The target is the ICEBs1 excisionase from Bacillota.

Target sequence: MHEEFKEGYQEIKDQYFIFVDEVMSMLKVSKGKAYELMRSMNGELKKKGYYTVAGRVPRKYFMERCGVMR

Starting nanobody (VHH) sequence: EVQLVESGGGLVQPGRSLTLSCAASGFHVIISIMGWYRQAPGKQRELVAAISVLGTKYADSVKGRFTISRDNAKNSIYLQMNSLRPEDTALYYCALYEPRFGSTPGERYIYWGQGTQVTVSS

Computed backbone of the complex, before any changes:
Amino acid sequence: MHEEFKEGYQEIKDQYFIFVDEVMSMLKVSKGKAYELMRSMNGELKKKGYYTVAGRVPRKYFMERCGVMR
Amino acid sequence: EVQLVESGGGLVQPGRSLTLSCAASGFHVIISIMGWYRQAPGKQRELVAAISVLGTKYADSVKGRFTISRDNAKNSIYLQMNSLRPEDTALYYCALYEPRFGSTPGERYIYWGQGTQVTVSS
């Protein structure tokens, strides 16, 4: 029964946010550069009135911003 | 704060080449969907080429002759125009697509530069 909980947690995490490791992979940049770009995208969202959390970007925003299909 | 500055236009003879440049500031081109549009006198502005991190798109009329590219270090995009024809004569605009998610009303979808003139004349 622990399997269902873990599967649900990972699915929710993957659906809502993108994190530095995936950003590095998709953009082919260093970890430091990936965090810089993520801060830039969250800064854009803050200016538009959205609440943001350091270290993650809304996946939908990233995909629309960058033109990446996922 | 978003600025797009086009350059490289001019008067050239048919069959010659030009390279257009768009220097961007206020945002990172590597995380952007950008493109080149053109507008000839009396015509609607039309897409010429677009670029994102995963691909490019071209109007049918320029495929095989024009190439869009990005230089992330210079925060710029380019349009290489080869085998120019009189029908390529237009004002060429650099464009930045704003994502719909998180956008505000108004002209939130496309930011435009001032344009650079390309004239192809025999």

All structures and effects on binding described here are computed rather than measured, each outcome reflecting how a predicted interface is rated.

## Variant 1

Problem: What does S32Y + E98N, in CDR1 and CDR3, do to the starting nanobody?

Solution: The variant is expected to be a much weaker binder than this first parent. In the parent, binder Ser32 hydrogen-bonds to target Arg65, and binder Glu98 forms a salt bridge with target Lys48. The variant cannot be placed reliably on the target. Tyrosine's bulk, the lost negative charge or both may be responsible.

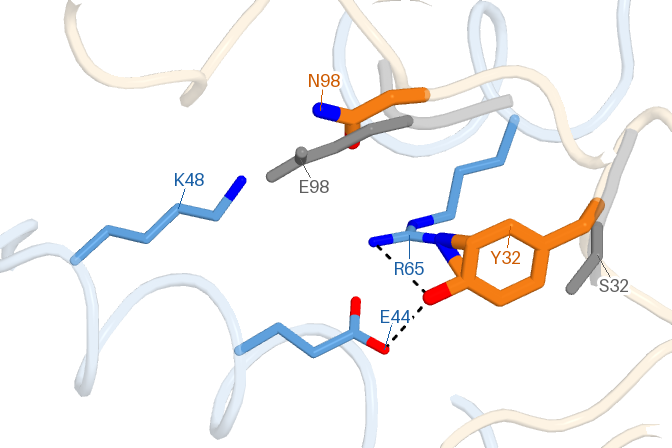
S32Y + E98N near target Glu44, Lys48 and Arg65, with old side chains gray, new ones orange and target residues blue. Each close-up shows one of several predicted models, with close polar atoms joined by dashes; the description keeps to bonds found in a majority of the models.

## Variant 2

Problem: How does S52N + E98D, which keeps the CDR3 charge, fare?

Solution: It underperforms badly in silico, again with no dependable bound structure. The parent's Ser52, in CDR2, only grazes target Cys66 and Gly67. Aspartate is one carbon shorter than glutamate and may struggle to reach target Lys48, although the asparagine could equally be at fault.

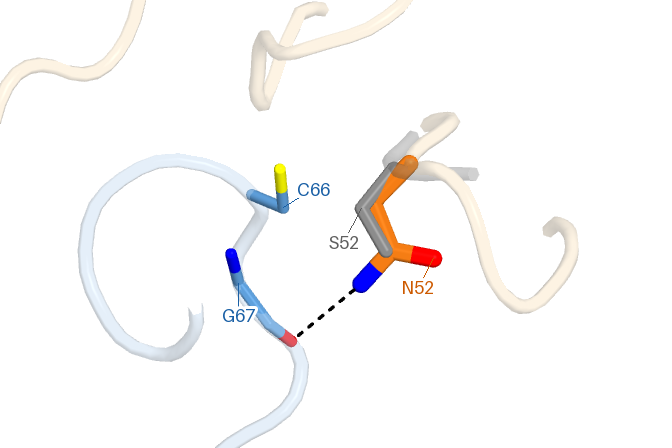
S52N beside target Cys66 and Gly67.

## Variant 3

Problem: What follows from enlarging two small residues with S52Q + G102I?

Solution: The pair is predicted to diminish binding. Binder Gln52 rests against target Gly67 and hydrogen-bonds to its backbone. In CDR3, Ile102 trades glycine's backbone hydrogen bond to target Lys48 for packing against Lys48 and Tyr61. Binder Val53 and Phe101 gain backbone hydrogen bonds, though Phe101 leaves target Pro58. Added contacts evidently need not improve a design.

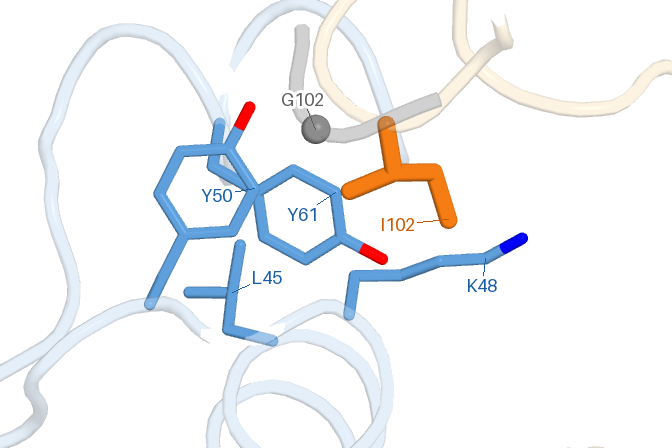
G102I among target Leu45, Lys48, Tyr50 and Tyr61.

## Variant 4

Problem: What is the effect of R100D + T104S in CDR3?

Solution: This variant is expected to be a weaker binder. Binder residue 100 only brushes target Glu64 before and after, and residue 104 has no lasting contact either way. The contacts explain little, but an aspartate near that glutamate may be repelled.

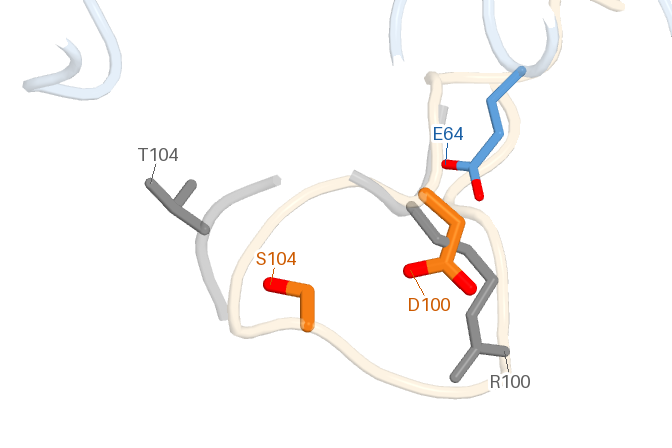
R100D + T104S with target Glu64.

## Variant 5

Problem: How does I33V + R100Q compare with the parent?

Solution: The two perform about equally in silico. In CDR1, Ile33 lies against target Cys66 and Gly67, whereas the smaller Val33 meets Gly67 and Met69. Binder Ser52 gains packing and a hydrogen bond to the backbone of target Gly67. Binder Gln100 stays marginal to target Glu64, suggesting that arginine's charge is dispensable. The parent is retained.

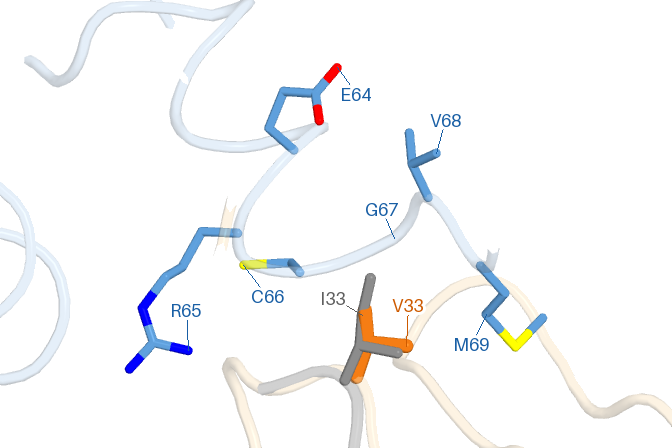
I33V along the target stretch from Glu64 to Met69.

## Variant 6

Problem: What happens when two phenylalanines are replaced in F27Y + F101M?

Solution: The variant underperforms in silico. In CDR3, Met101 keeps phenylalanine's contacts with target Leu45, Pro58 and Tyr61 and adds Tyr50, but loses Lys60 and a backbone hydrogen bond to Glu64. CDR1 residue 27 goes from skimming target Arg65 to leaning on Glu44, and binder Ser32 loses its bond to Arg65. This largely hydrophobic patch may prefer a ring to flexible methionine.

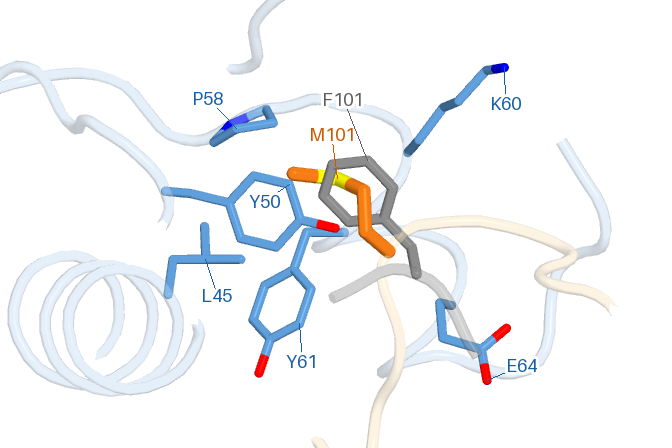
F101M among target Leu45, Tyr50, Pro58, Lys60, Tyr61 and Glu64.

## Variant 7

Problem: What does I30R + R100Y do?

Solution: It is predicted to diminish binding sharply, and no trustworthy complex emerges. The parent's Ile30, in CDR1, sits against target Leu37, a nonpolar partner that probably suits charged arginine poorly. A cost from tyrosine at peripheral binder position 100 cannot be excluded.

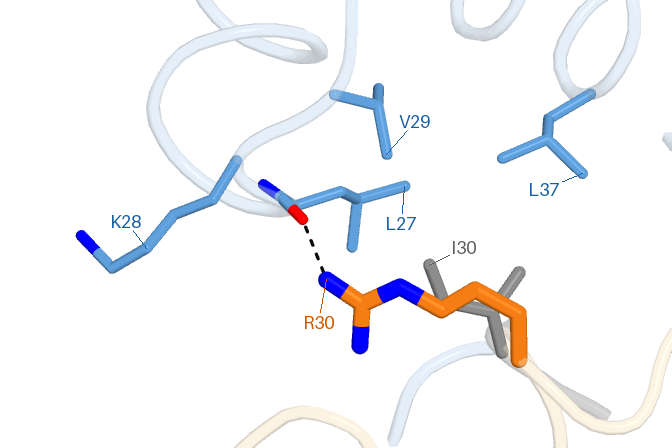
I30R near target Leu27, Lys28, Val29 and Leu37.

## Variant 8

Problem: How does H28V + S52N, spanning CDR1 and CDR2, fare?

Solution: A much weaker binder is expected. The parent's His28 contacts target Leu37 and its Ser52 skims target Cys66 and Gly67, but the variant's placement is too uncertain to assign contacts. Both variants carrying S52N fare poorly, which casts suspicion on asparagine without isolating it.

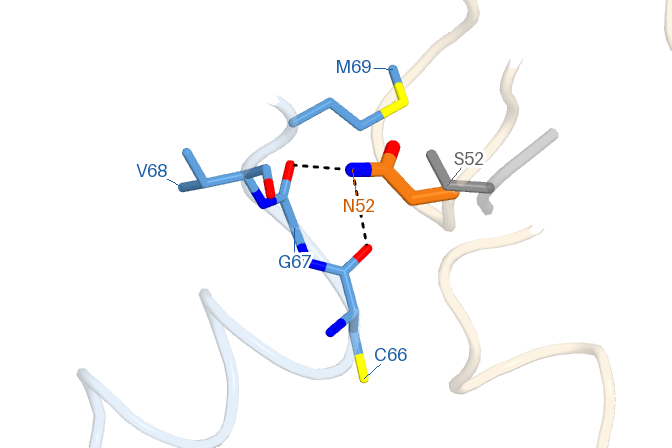
S52N beside target Cys66, Gly67, Val68 and Met69.

## Variant 9

Problem: What comes of I31L + S52A?

Solution: The variant falls far behind the parent in silico and has no reliable binding geometry. In the parent's CDR1, Ile31 nestles among target Leu37, Met41, Arg65 and Cys66, with a backbone hydrogen bond to Arg65. Leucine branches differently and may fit this spot poorly, though removing the hydroxyl of binder Ser52 could also matter.

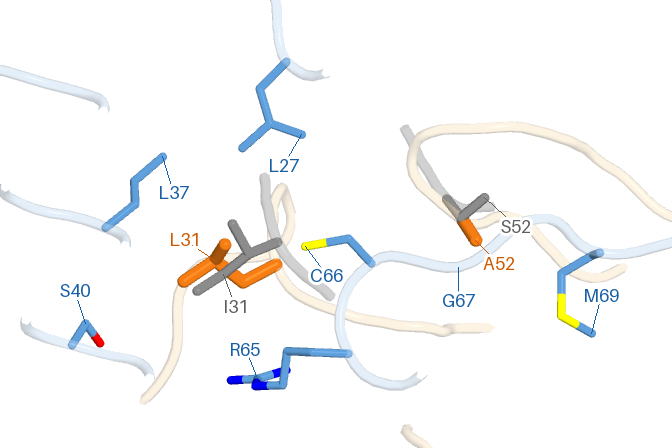
I31L + S52A with target Leu27, Leu37, Arg65, Cys66 and Gly67.

## Variant 10

Problem: How does S52T + R100K affect the design?

Solution: Predicted binding is essentially unchanged, so the parent stays. Like their predecessors, binder Thr52 only grazes target Cys66 and Gly67, and binder Lys100 only grazes target Glu64. Keeping the hydroxyl and the positive charge seems tolerable, even though binder Pro99 and Phe101 lose their packing against target Glu64 and Pro58, respectively.

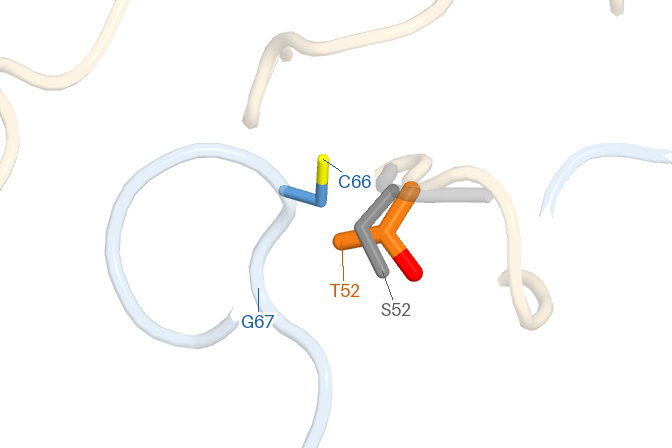
S52T beside target Cys66 and Gly67.

## Variant 11

Problem: What is the result of the aromatic substitutions I30F + F101Y?

Solution: Together they are predicted to diminish binding greatly, leaving no credible bound arrangement. The parent's Ile30 meets target Leu37, and its Phe101 lies against target Leu45, Pro58, Lys60 and Tyr61. Either larger side chain might crowd its site, and this pair cannot show which.

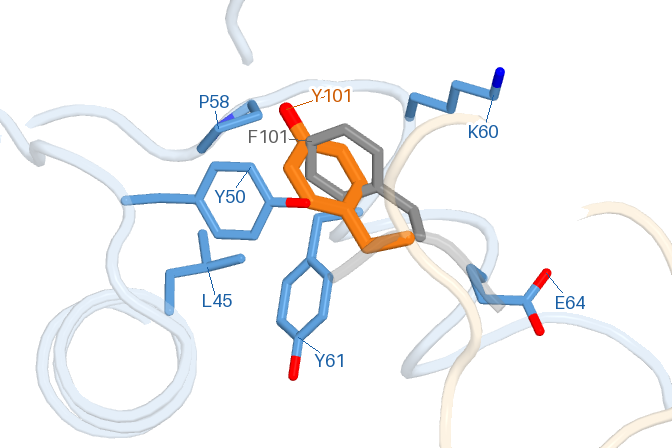
F101Y among target Leu45, Tyr50, Pro58, Lys60 and Tyr61.

## Variant 12

Problem: What does R108Y, in CDR3, do on its own?

Solution: It is predicted to boost binding, and the variant becomes the parent. Binder Arg108 has no stable target contact, whereas Tyr108 hydrogen-bonds to the backbone of target Glu64. Binder Pro99 and Phe101 gain backbone hydrogen bonds to target Lys48 and Tyr50, respectively, while Phe101 leaves target Pro58. Tyrosine's rigid ring may position its hydroxyl well and help settle the whole loop.

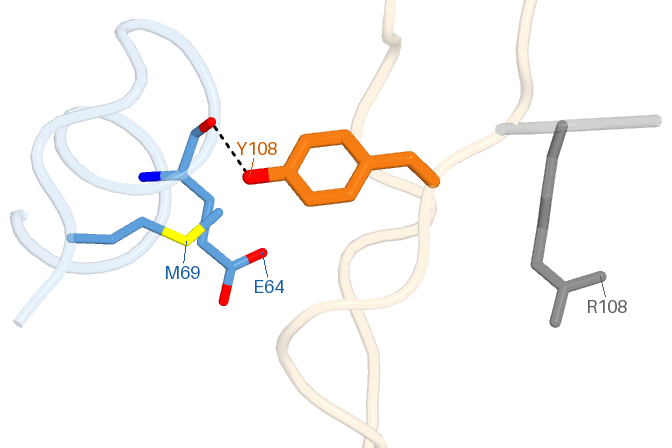
R108Y near target Glu64 and Met69, with the old binder overlaid on the new pose.

## Variant 13

Problem: With Tyr108 in place, how does V53L + F101Y fare?

Solution: It outperforms the parent in silico, and both substitutions are carried forward. In CDR2, Leu53 keeps valine's contacts with target Leu27 and Cys66, reaches Val68 and adds a backbone-to-backbone hydrogen bond with Cys66. Binder Tyr101 retains phenylalanine's packing against target Leu45, Tyr50, Lys60 and Tyr61 and its backbone bond to Tyr50. The new contacts point toward the longer leucine, but neither substitution is tested alone.

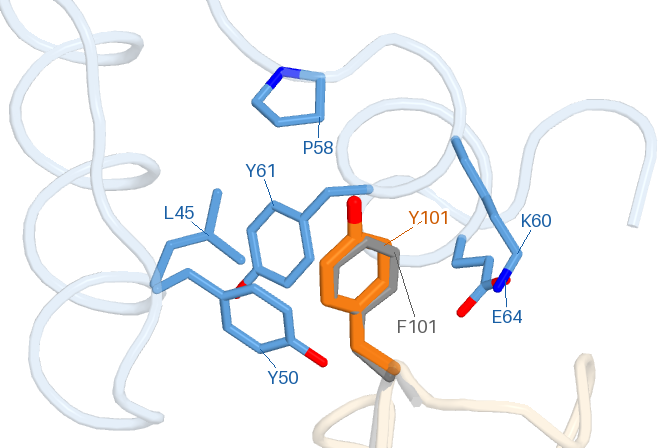
F101Y with target Leu45, Tyr50, Lys60 and Tyr61.

## Variant 14

Problem: What happens with I30L + Y101F, which restores the earlier phenylalanine?

Solution: The variant is expected to be a far weaker binder. Binder Phe101 makes the same contacts as tyrosine, but Leu30 only skims target Val29 and Leu37, losing isoleucine's packing against Leu37. Binder Leu53 also loses its backbone bond with target Cys66, while binder Ile31 picks up target Leu27. Every replacement of Ile30 so far accompanies a large setback, suggesting that its shape matters.

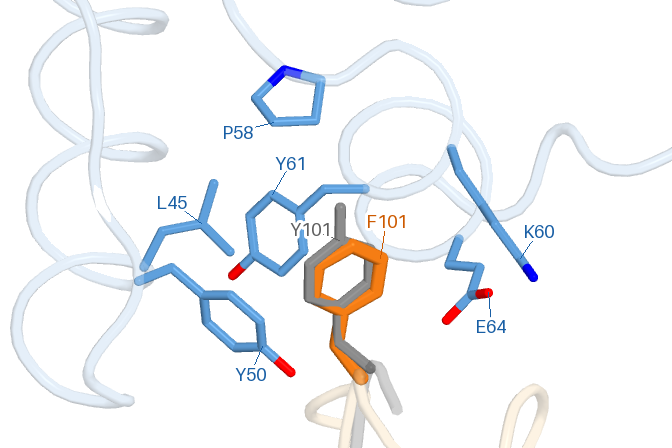
Y101F with target Leu45, Tyr50, Lys60 and Tyr61.

## Variant 15

Problem: How does the design respond to G102D + P105L in CDR3?

Solution: It underperforms heavily in silico. In this parent, Gly102 makes a backbone hydrogen bond to target Lys60, whereas Asp102 merely brushes target Tyr50. Binder Leu105 loses proline's faint contact with target Lys60 and Glu64. Glycine allows unusual backbone angles and proline restricts them, so replacing both may reshape the loop.

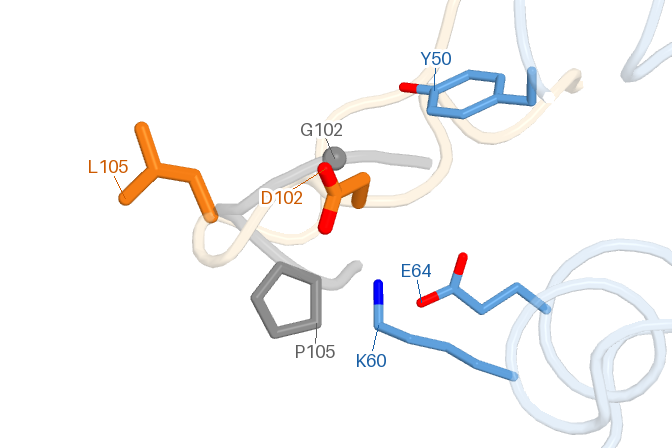
G102D + P105L near target Tyr50, Lys60 and Glu64.

## Variant 16

Problem: What is the effect of P99Y + Y108H, also in CDR3?

Solution: The pair is predicted to diminish binding severely. Binder Pro99 fits against target Tyr61, Glu64 and Arg65 and bonds through its backbone to Lys48; Tyr99 packs and hydrogen-bonds only with Glu64. The shorter binder His108 loses tyrosine's bond to the backbone of target Glu64. These losses apparently outweigh a new contact between binder Leu53 and target Met26.

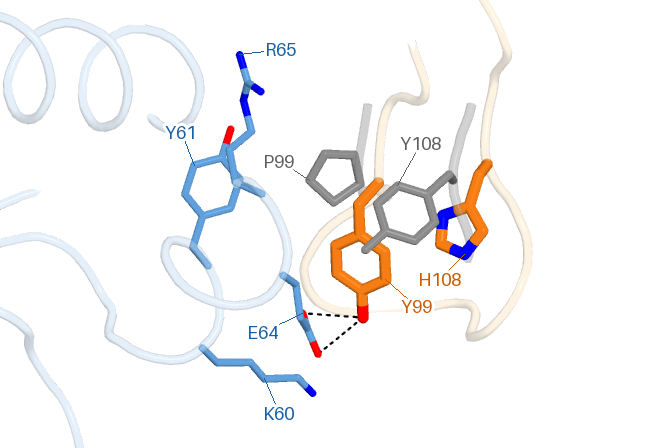
P99Y + Y108H with target Lys60, Tyr61, Glu64 and Arg65.

## Variant 17

Problem: How does H28F + P105S compare with the parent?

Solution: It is expected to be a much weaker binder. The parent's His28 now hydrogen-bonds to target Glu36 and Ser40 besides touching Leu37. Phenylalanine contacts all three, but its ring cannot supply those bonds. Binder Ser105 only grazes target Lys60. Elsewhere, binder Ile33 loses target Cys66, and binder Pro99 loses target Lys48 and Tyr61, so both loops may contribute.

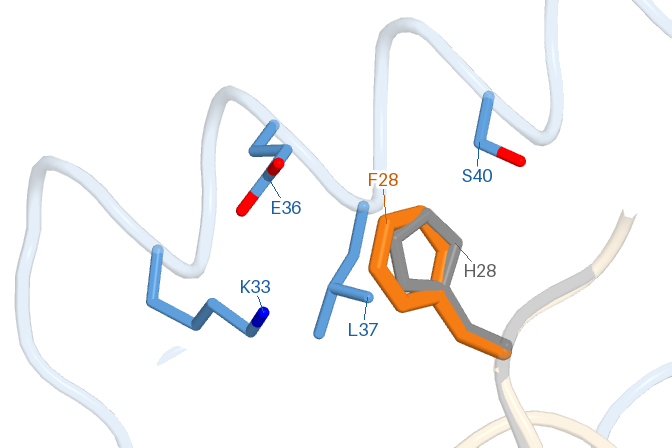
H28F beside target Lys33, Glu36, Leu37 and Ser40.

## Variant 18

Problem: What does L54A + R100D do?

Solution: This variant underperforms in silico. In CDR2, Leu54 rests on target Gly67 and Val68, which Ala54 scarcely reaches. Binder Asp100 loses arginine's slight contact with target Lys48, and neighboring Pro99 loses its hold on target Lys48, Tyr61 and Arg65. As in variant 4, aspartate at binder position 100 may be unfavorable.

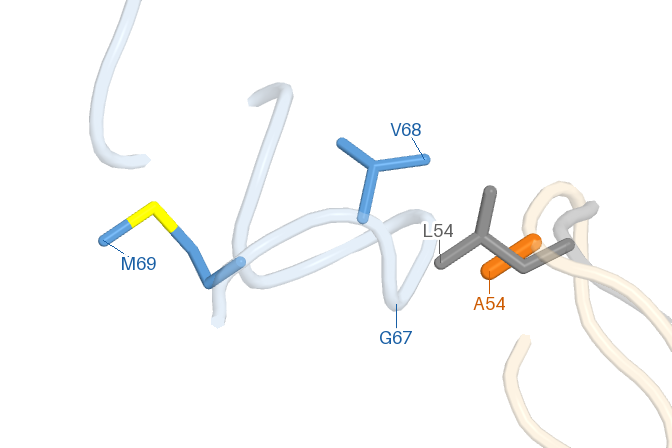
L54A near target Gly67, Val68 and Met69.

## Variant 19

Problem: What does L54A + E107D do?

Solution: The variant is expected to be a stronger binder, and both substitutions are kept. Binder Ala54 gives up leucine's packing against target Gly67 and Val68, only brushing Cys66 and Gly67. CDR3 residue 107 has no persistent target contact before or after, so the contacts do not explain the gain. The result does suggest that R100D is the likelier liability in variant 18.

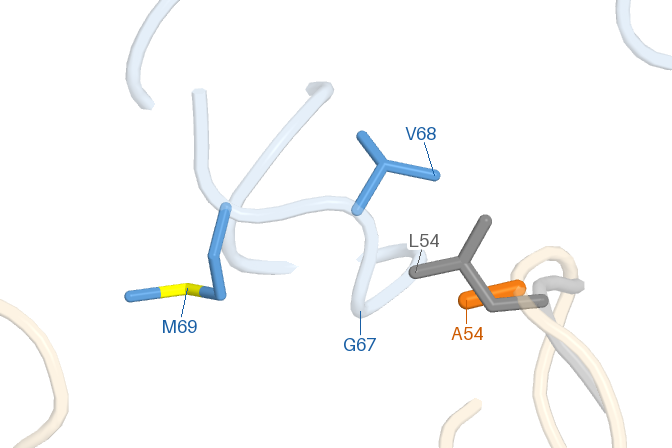
L54A beside target Gly67, Val68 and Met69.

## The resulting design

The best design overall is variant 19, which carries V53L + L54A + F101Y + E107D + R108Y. It is expected to be a much stronger binder than the starting nanobody, and its interface is predicted with confidence.

Final sequence: EVQLVESGGGLVQPGRSLTLSCAASGFHVIISIMGWYRQAPGKQRELVAAISLAGTKYADSVKGRFTISRDNAKNSIYLQMNSLRPEDTALYYCALYEPRYGSTPGDYYIYWGQGTQVTVSS

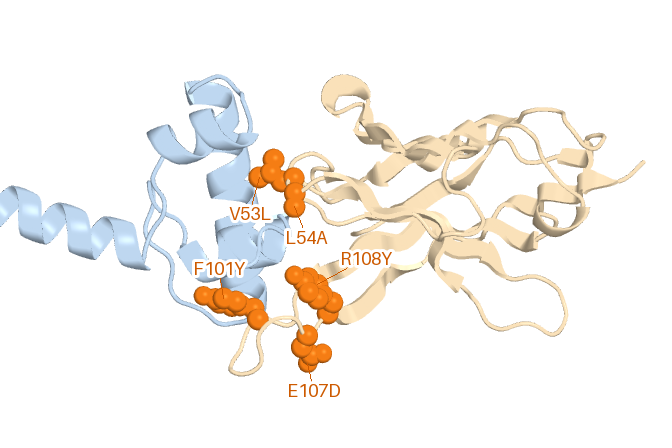
The whole final complex, with the target pale blue, the binder pale orange and side chains that differ from the start as orange spheres.

## What this target wants

In CDR1, the predictions favor isoleucines at positions 30 and 31 against the hydrophobic surface around target Leu37, and a branched nonpolar residue at 33 beside target Gly67. Hydrogen bonds flank this packing, from binder His28 to target Glu36 and Ser40 and from binder Ser32 to target Arg65. In CDR2, the favored design sets Leu53 against target Leu27, Cys66 and Val68, while binder position 54 can be small.

In CDR3, they favor Glu98 for the salt bridge to target Lys48, Pro99 and Gly102 for backbone hydrogen bonds, and an aromatic ring at 101 against target Leu45, Tyr50, Lys60 and Tyr61. Binder Tyr108, bonded to the backbone of target Glu64, is the only substitution whose predicted benefit is isolated.

The predictions disfavor replacing binder Ile30 or Ile31, even with leucine, removing the polar contacts of His28, Ser32 or Glu98, and altering Pro99, Gly102 or Pro105. Binder position 52 appears safest as serine or threonine, and position 100 accepts glutamine or lysine but fares poorly in variants with aspartate or tyrosine. These cautions all come from paired substitutions, so the blame on any one residue remains an inference.